# Mutations in a minibinder against LSm3

The target is U6 snRNA-associated Sm-like protein LSm3.

Target sequence: MNKNRLVSHLSKPWQGPTSTVEEPLDLIRLSLDERIYVKMRNDRELKGKLNAYDQHLNMILGDVEETVTTMEIDEETYEEIYKTTKRNISMLFVRGDGVILVSPPLRSGAL

Starting binder sequence: GLPEVNLIVLVPQDEDSLPIIEQVKKDIFEALKDKYDIRVTFEDTGDPGAPPFPKGEFLELRARIINMQLNN

Folding the sequences together gives this model.
């Protein structure tokens, strides 16, 4: 198994050239103009329409819902406090080196 | 009317990046203003573990944005 493989949410691991339509970039190309889920570093999650991408997974997303989660410890109670921040972004460029996972969400009424 | 685009660019940055960021924002605006009613904002990822985005890579990012189709 190749340690340096591109991380994306696929139905199966990349196994070599025998199934080119199952390669990570092929699956992302099929998601063009579709809403996708992108997991970034530092607990940033994005849902948005894939408007553009390149071979490095740099992406332009449209109509984005961004969720950022942070954890703080309450100094009085010593409890973990998770705070989420959500915002809507009309157009967002993300650098591919910060992408952990790309997953198309279920289409039709499920999304 | 031109389509309205508020483009946020998420990259790690530091204070040394400010001059090139301003130049890249201007360049993107000038390249795309005839196609879109566009505003460009750069935001730091807020990831303390991320290295600063290298200055030379801002120029590549400019080219990638200008050449991408920005559809709403």
């Amino acid at each position: 198994m190749n340690k340096n493989r591109l991380v994306s949410h696929l139905s199966k691991p990349w196994q070599g050239p025998t199934s080119t339509v199952e390669e990570p970039l092929d699956l992302i190309r099929l998601s063009l103009d579709e809403r996708i889920y992108v997991k970034m570093r530092n607990d940033r999650e994005l849902k948005g329409k894939l408007n553009a991408y390149d071979q490095h997974l740099n992406m332009i997303l449209g109509d984005v819902e961004e969720t950022v989660t942070t954890m703080e410890i309450d100094e009085e109670t010593y409890e973990e406090i998770y705070k989420t921040t959500k915002r809507n972004i009309s157009m967002l460029f993300v650098r591919g080196d910060g992408v952990i996972l790309v997953s198309p969400p279920l289409r039709s009424g499920a999304l | 009317g031109l389509p309205e685009v508020n483009l946020i660019v998420l990259v790690p940055q530091d204070e040394d990046s400010l001059p090139i960021i301003e130049q890249v924002k201007k360049d993107i605006f000038e390249a795309l203003k005839d196609k879109y009613d566009i505003r460009v904002t750069f935001e730091d990822t807020g990831d303390p573990g991320a290295p600063p985005f290298p200055k030379g890579e801002f120029l590549e990012l400019r080219a990638r944005i200008i050449n991408m189709q920005l559809n709403n």

All structures and effects on binding described here are computed, not measured.

1. How does N6T+I8R+T41I+M68Y compare with the starting binder? Result: It scores far below, and the start remains the current lead. Binder Ile8 normally rests against target Ile89 and Leu92, a nonpolar patch that probably suits arginine poorly. The mutant cannot be placed reliably, however, and no single mutation can be blamed.

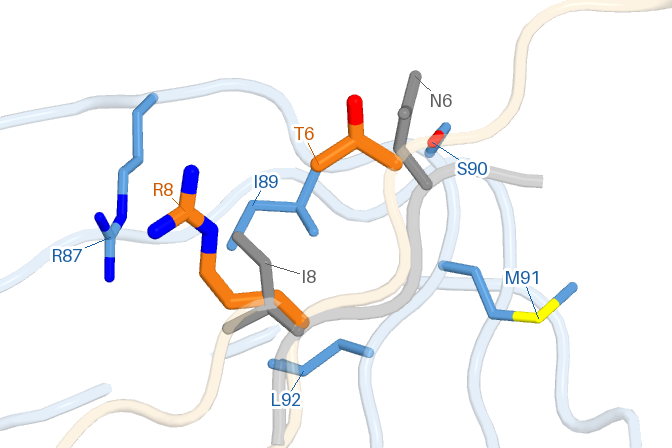
I8R and N6T near target Ile89, Ser90, Met91 and Leu92, with old side chains gray, new ones orange and target residues blue. Here and below, any dashes link polar atoms that lie close in one sampled model; a bond that most other predictions lack is treated as absent in the text.

2. What does F53L do in the binder's loop? Result: It is predicted to be highly advantageous and becomes the current lead. Leucine keeps phenylalanine's contact with target Arg95, and binder Val11 now meets that arginine too. The smaller side chain may let Arg95 settle against both.

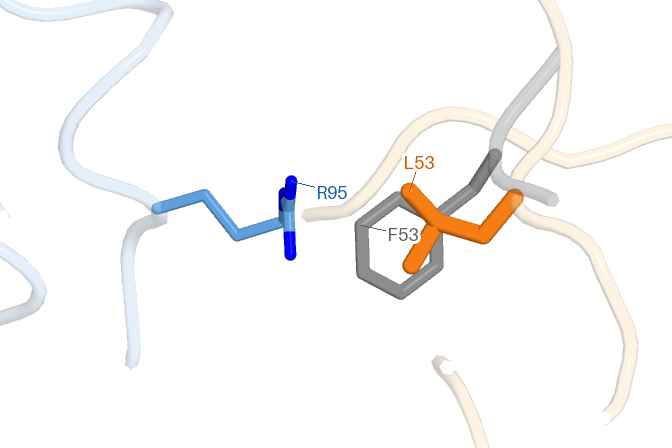
F53L beside target Arg95.

3. How does I8F in the binder's first strand fare? Result: It is expected to reduce affinity sharply. Phe8 keeps its backbone hydrogen bonds and contact with target Ile89, but loses Leu92. The binder shifts: its Leu10 picks up target Leu92 but loses a backbone bond to Phe93, and its Glu57 approaches the like-charged target Asp97. The ring may be too bulky for close strand pairing.

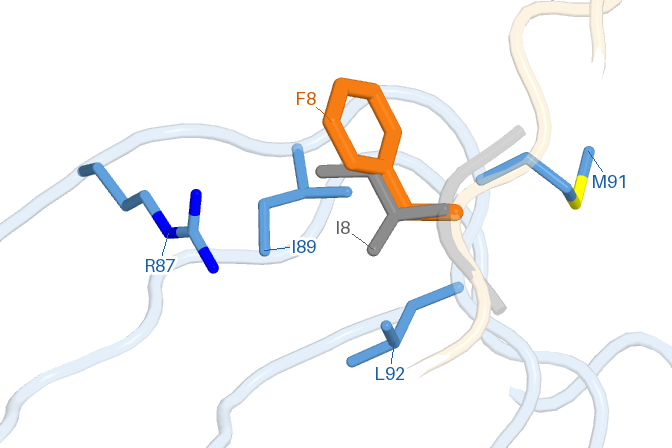
I8F near target Ile89, Met91 and Leu92.

4. What follows from L10W+V11E+D47K+L53E? Result: The mutant scores far below the current lead. Its placement is uncertain. Lysine replaces the binder aspartate that pairs with target Arg41, which could cause repulsion, while tryptophan may crowd target Arg44 and Val94. Their separate effects are unknown.

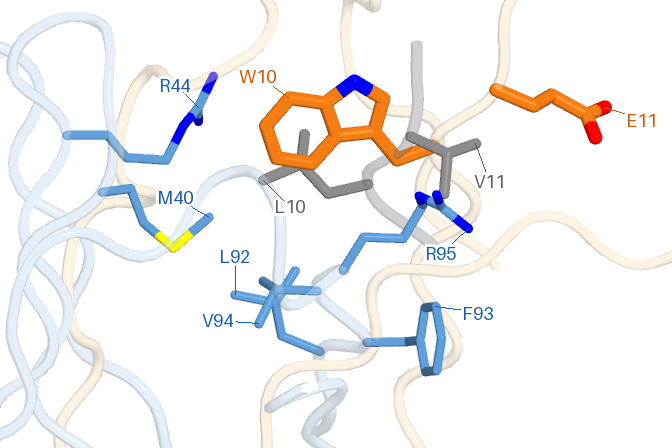
L10W and V11E overlaid on the current lead's pose, near target Arg44, Val94 and Arg95.

5. What is the effect of I65N in the binder's second helix? Result: It is predicted to be severely damaging. Ile65 lies against target Phe93, and with asparagine no dependable complex emerges. A polar amide is probably a poor cover for this aromatic ring.

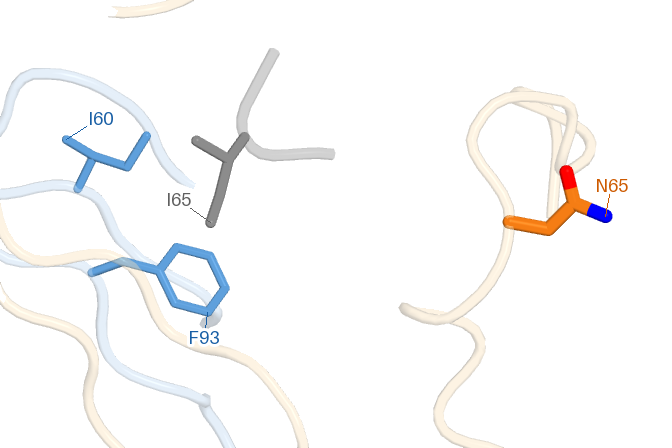
I65N overlaid on the current lead's pose, near target Ile60 and Phe93.

6. How does the loop mutation D47L perform? Result: It is predicted to be strongly deleterious. Leucine preserves contact with target Asn42 but cannot form aspartate's salt bridge to Arg41. This suggests that packing alone is insufficient here.

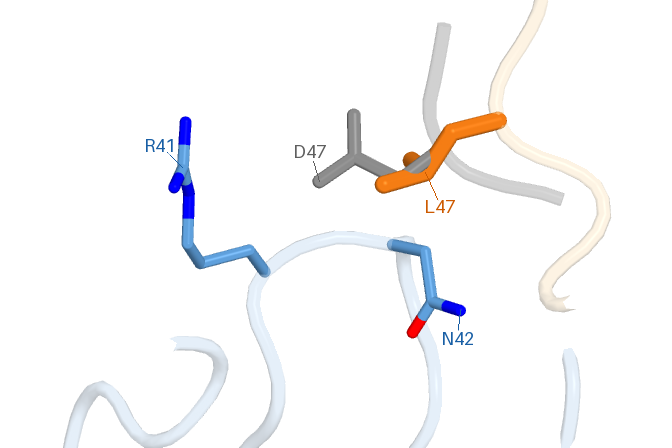
D47L beside target Arg41 and Asn42.

7. Where does N6S+L7Y+E43Y+T45Q rank? Result: It scores far below the current lead. Binder Leu7 normally contacts target Met91 and Leu92, and binder Glu43 pairs with target Arg87. The tyrosines add bulk at the first site and remove charge at the second. Either could matter, but the mutant's binding geometry is unresolved.

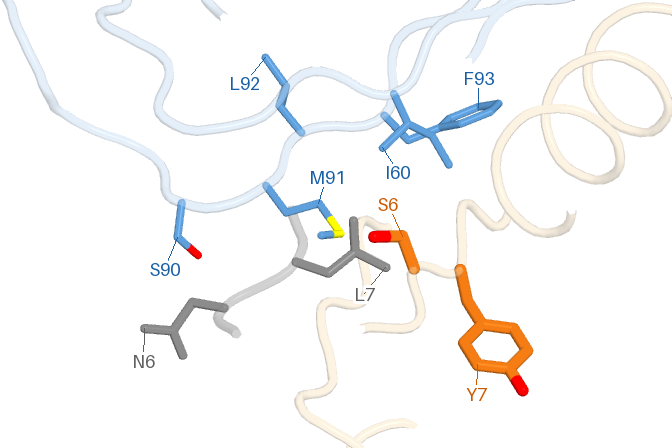
L7Y and N6S overlaid on the current lead's pose, near target Ser90, Met91 and Leu92.

8. What happens with N6S+I8M+G49E+M68T? Result: The combination is expected to reduce affinity greatly. Binder Met68 reaches target Ala52, Tyr53, Asp54 and Ile60, a patch that threonine may be too short to span. This remains conjecture, since other positions also change and the new contacts cannot be modelled reliably.

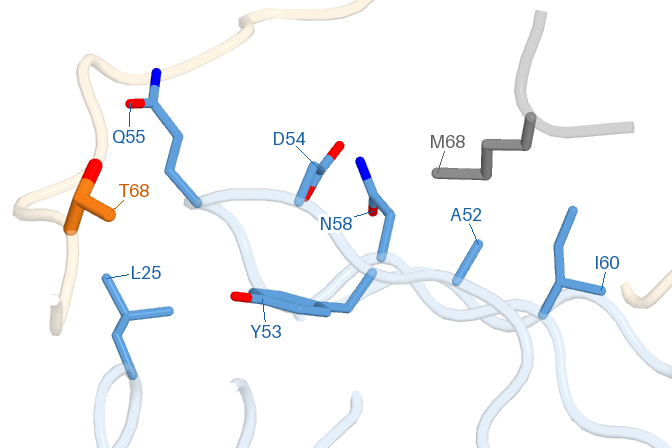
M68T overlaid on the current lead's pose, near target Ala52, Tyr53, Asp54 and Ile60.

9. How does L10I in the first strand compare? Result: It scores below the current lead. Ile10 still contacts target Arg44, but trades Val94 for Leu92 and loses its backbone bond to Phe93. Binder Gly46 also loses its bond to target Asn42, although binder Met68 gains target Met59. Branching nearer the backbone may disturb strand pairing.

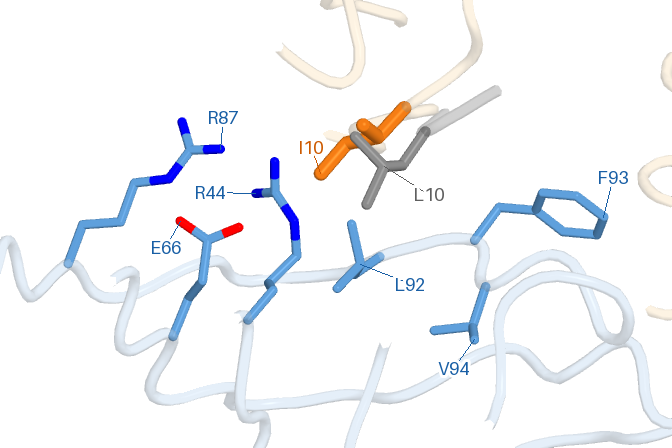
L10I among target Arg44, Leu92, Phe93 and Val94.

10. What does V11I do at the next position? Result: It is predicted to be highly damaging. Val11 sits against target Arg95, whereas isoleucine only grazes it. The extra carbon may not fit, though this small contact change does not fully explain so large an effect.

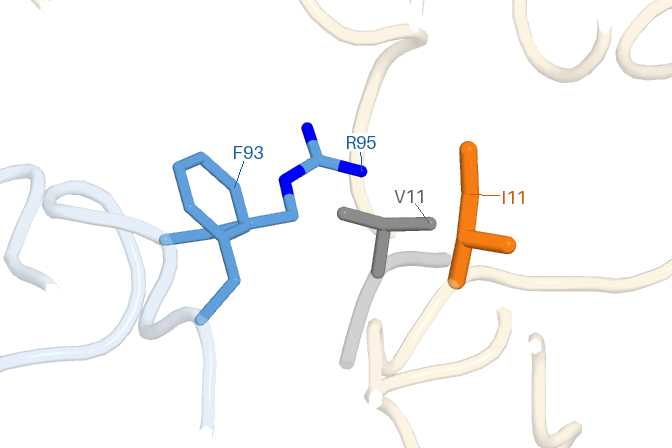
V11I near target Phe93 and Arg95.

11. How does D47H+L53I+R64H+N72M fare? Result: It scores far below the current lead. No trustworthy placement is found. Histidine, usually uncharged, replaces both binder Asp47 and Arg64, which form salt bridges with target Arg41 and Asp54, respectively. Losing those pairs plausibly contributes.

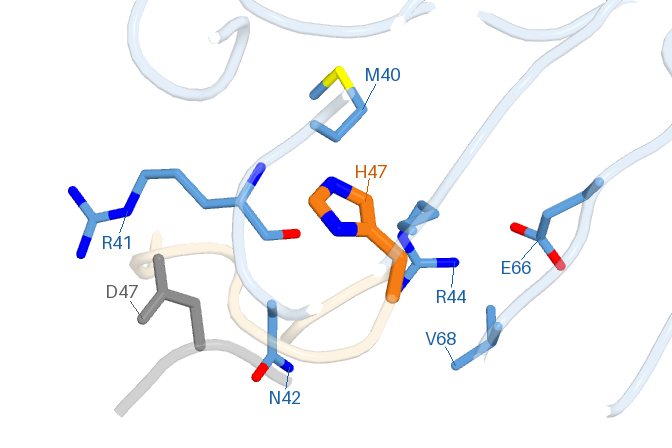
D47H overlaid on the current lead's pose, near target Arg41, Asn42 and Arg44.

12. What is the outcome of D47S? Result: It is expected to reduce affinity substantially. The bound arrangement is uncertain, but serine lacks the charge that aspartate offers target Arg41. A small polar group is apparently not enough.

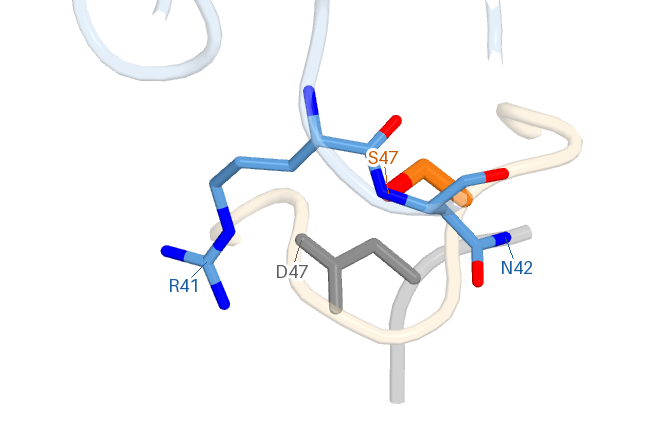
D47S overlaid on the current lead's pose, beside target Arg41 and Asn42.

13. How does D47Q perform? Result: It is predicted to be strongly deleterious. Glutamine can form hydrogen bonds, yet yields no reliable complex. Together with leucine and serine, it points to a need for negative charge opposite target Arg41.

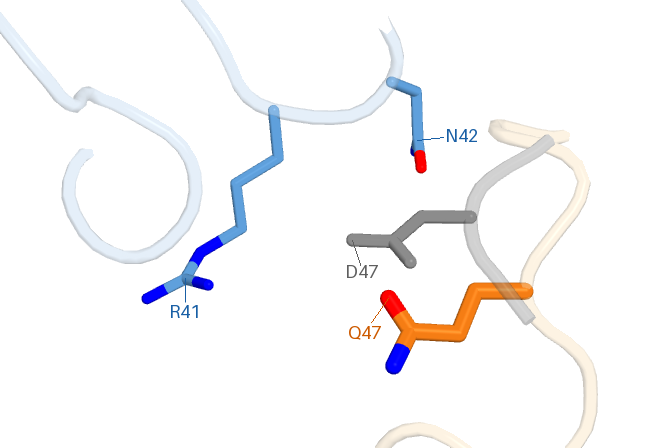
D47Q beside target Arg41 and Asn42.

14. What follows from E57D+L61V+N67K+Q69F in the second helix? Result: The set is predicted to be beneficial and joins F53L in the current lead. Binder Asp57 keeps the salt bridge to target Arg95, and Val61 contacts that arginine as well as target Phe93. Binder Phe69 retains target Ile60 but loses Met91, while position 67 makes no lasting contact before or after. Closer packing around Arg95 may help, but no mutation is tested alone.

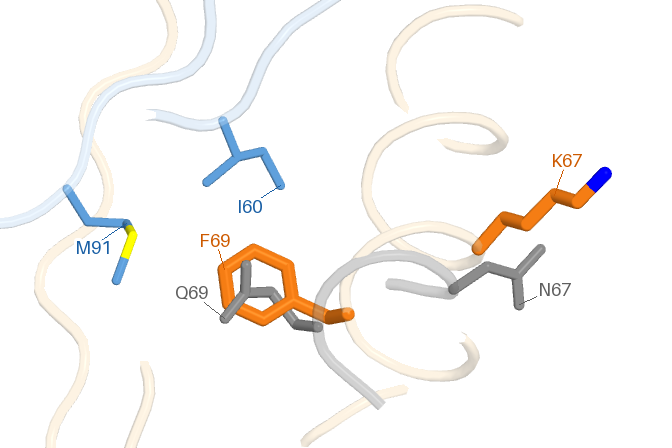
Q69F and N67K, with target Ile60 and Met91.

15. Where does E43M+A50V+L53E+D57G rank? Result: It scores far below the current lead. Binder Glu53 gains a salt bridge to target Arg95, but Gly57 gives one up, and Met43 loses the bridge to target Arg87. Binder Val50 has no stable contact, and Leu10 and Gly46 let go of target Val94 and Asn42, respectively. The new charge pair apparently cannot offset these losses.

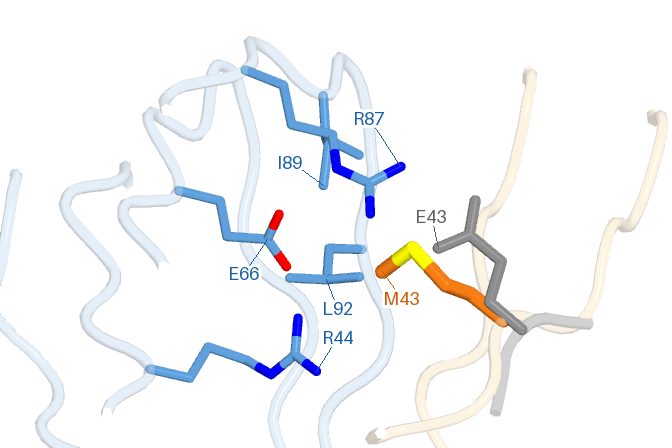
E43M near target Arg44, Arg87 and Ile89.

16. What is the effect of M68F in the second helix? Result: It is predicted to be neutral, and the current lead keeps methionine. Both side chains contact target Ala52, Tyr53, Asp54, Asn58, Ile60 and Phe93, although binder Phe69 loses Ile60 in the mutant. This broad patch seems to accept either large nonpolar residue.

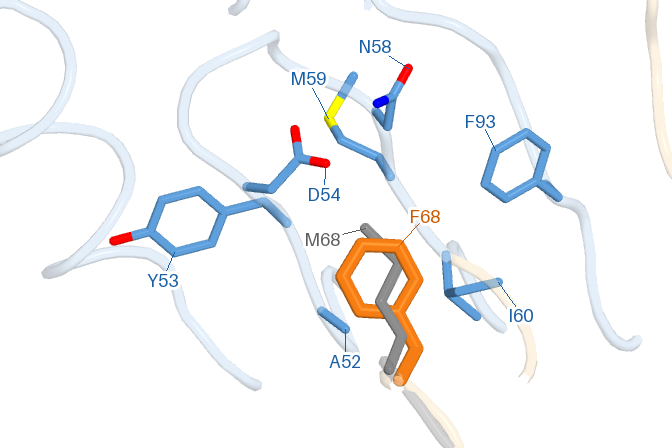
M68F among target Ala52, Tyr53, Asp54, Asn58, Ile60 and Phe93.

17. What happens with L10D+T45H+D47N+V61E? Result: The set is predicted to be severely damaging. Binder Asp10 forms a salt bridge with target Arg44, and His45 hydrogen-bonds to target Asn42 and Arg87. However, position 10 loses target Val94 and its backbone bond to Phe93, binder Asn47 merely brushes target Arg41, and binder Glu61 leaves target Phe93 and Arg95. The added polar contacts seem to be worth less than those they replace.

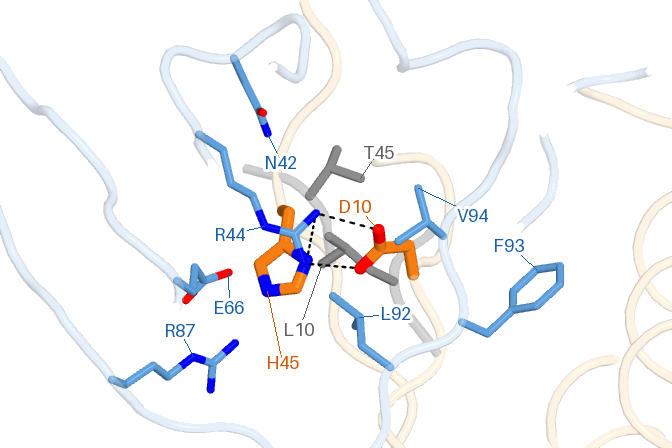
L10D and T45H near target Asn42, Arg44, Arg87 and Val94.

18. How does V11Y compare? Result: It scores far below the current lead. Tyrosine keeps little of valine's contact with target Arg95, and neighbouring binder Leu10 moves from target Val94 to Leu92. As with isoleucine, the likely problem is limited room.

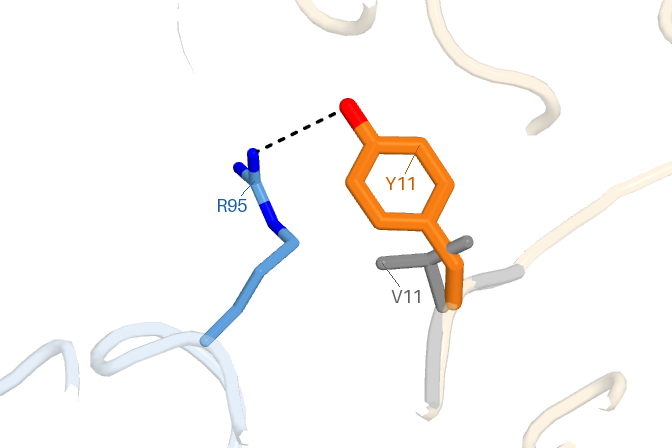
V11Y beside target Arg95.

The best design overall carries F53L+E57D+L61V+N67K+Q69F and scores far above the start, with a confidently predicted interface.

Final sequence: GLPEVNLIVLVPQDEDSLPIIEQVKKDIFEALKDKYDIRVTFEDTGDPGAPPLPKGDFLEVRARIIKMFLNN

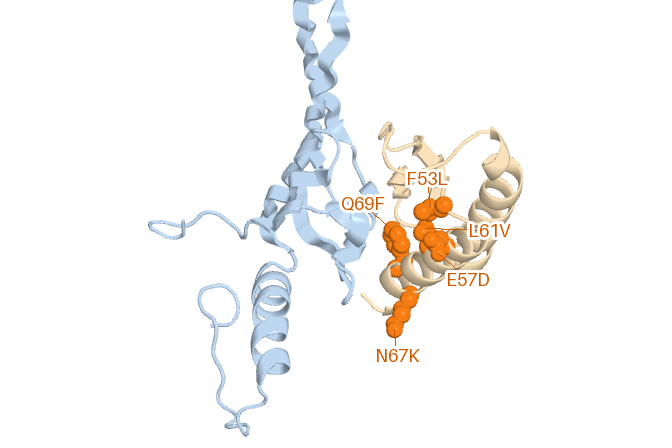
The final complex, with the target pale blue, the binder pale orange and side chains that differ from the start as orange spheres.

For this target, the predictions favor a binder strand that pairs with the backbone of target Met91 and Phe93 and carries aliphatic side chains of the right shape. Binder Ile8, Leu10 and Val11 are sensitive: aromatic replacements score worse, as does even isoleucine at positions 10 and 11.

They also favor nonpolar cover for target Phe93 and Ile60, supplied by binder Val61, Ile65, Phe69 and either methionine or phenylalanine at 68. Beside target Arg95, binder position 53 does better with leucine than phenylalanine.

Around this core, the favored design matches charges: binder Asp47, Glu43 and Asp57 face target Arg41, Arg87 and Arg95, and binder Arg64 faces target Asp54. Only Asp47 is supported by single mutations. The predictions argue against removing its charge, making position 65 polar, or giving up strand pairing and packing for a new salt bridge.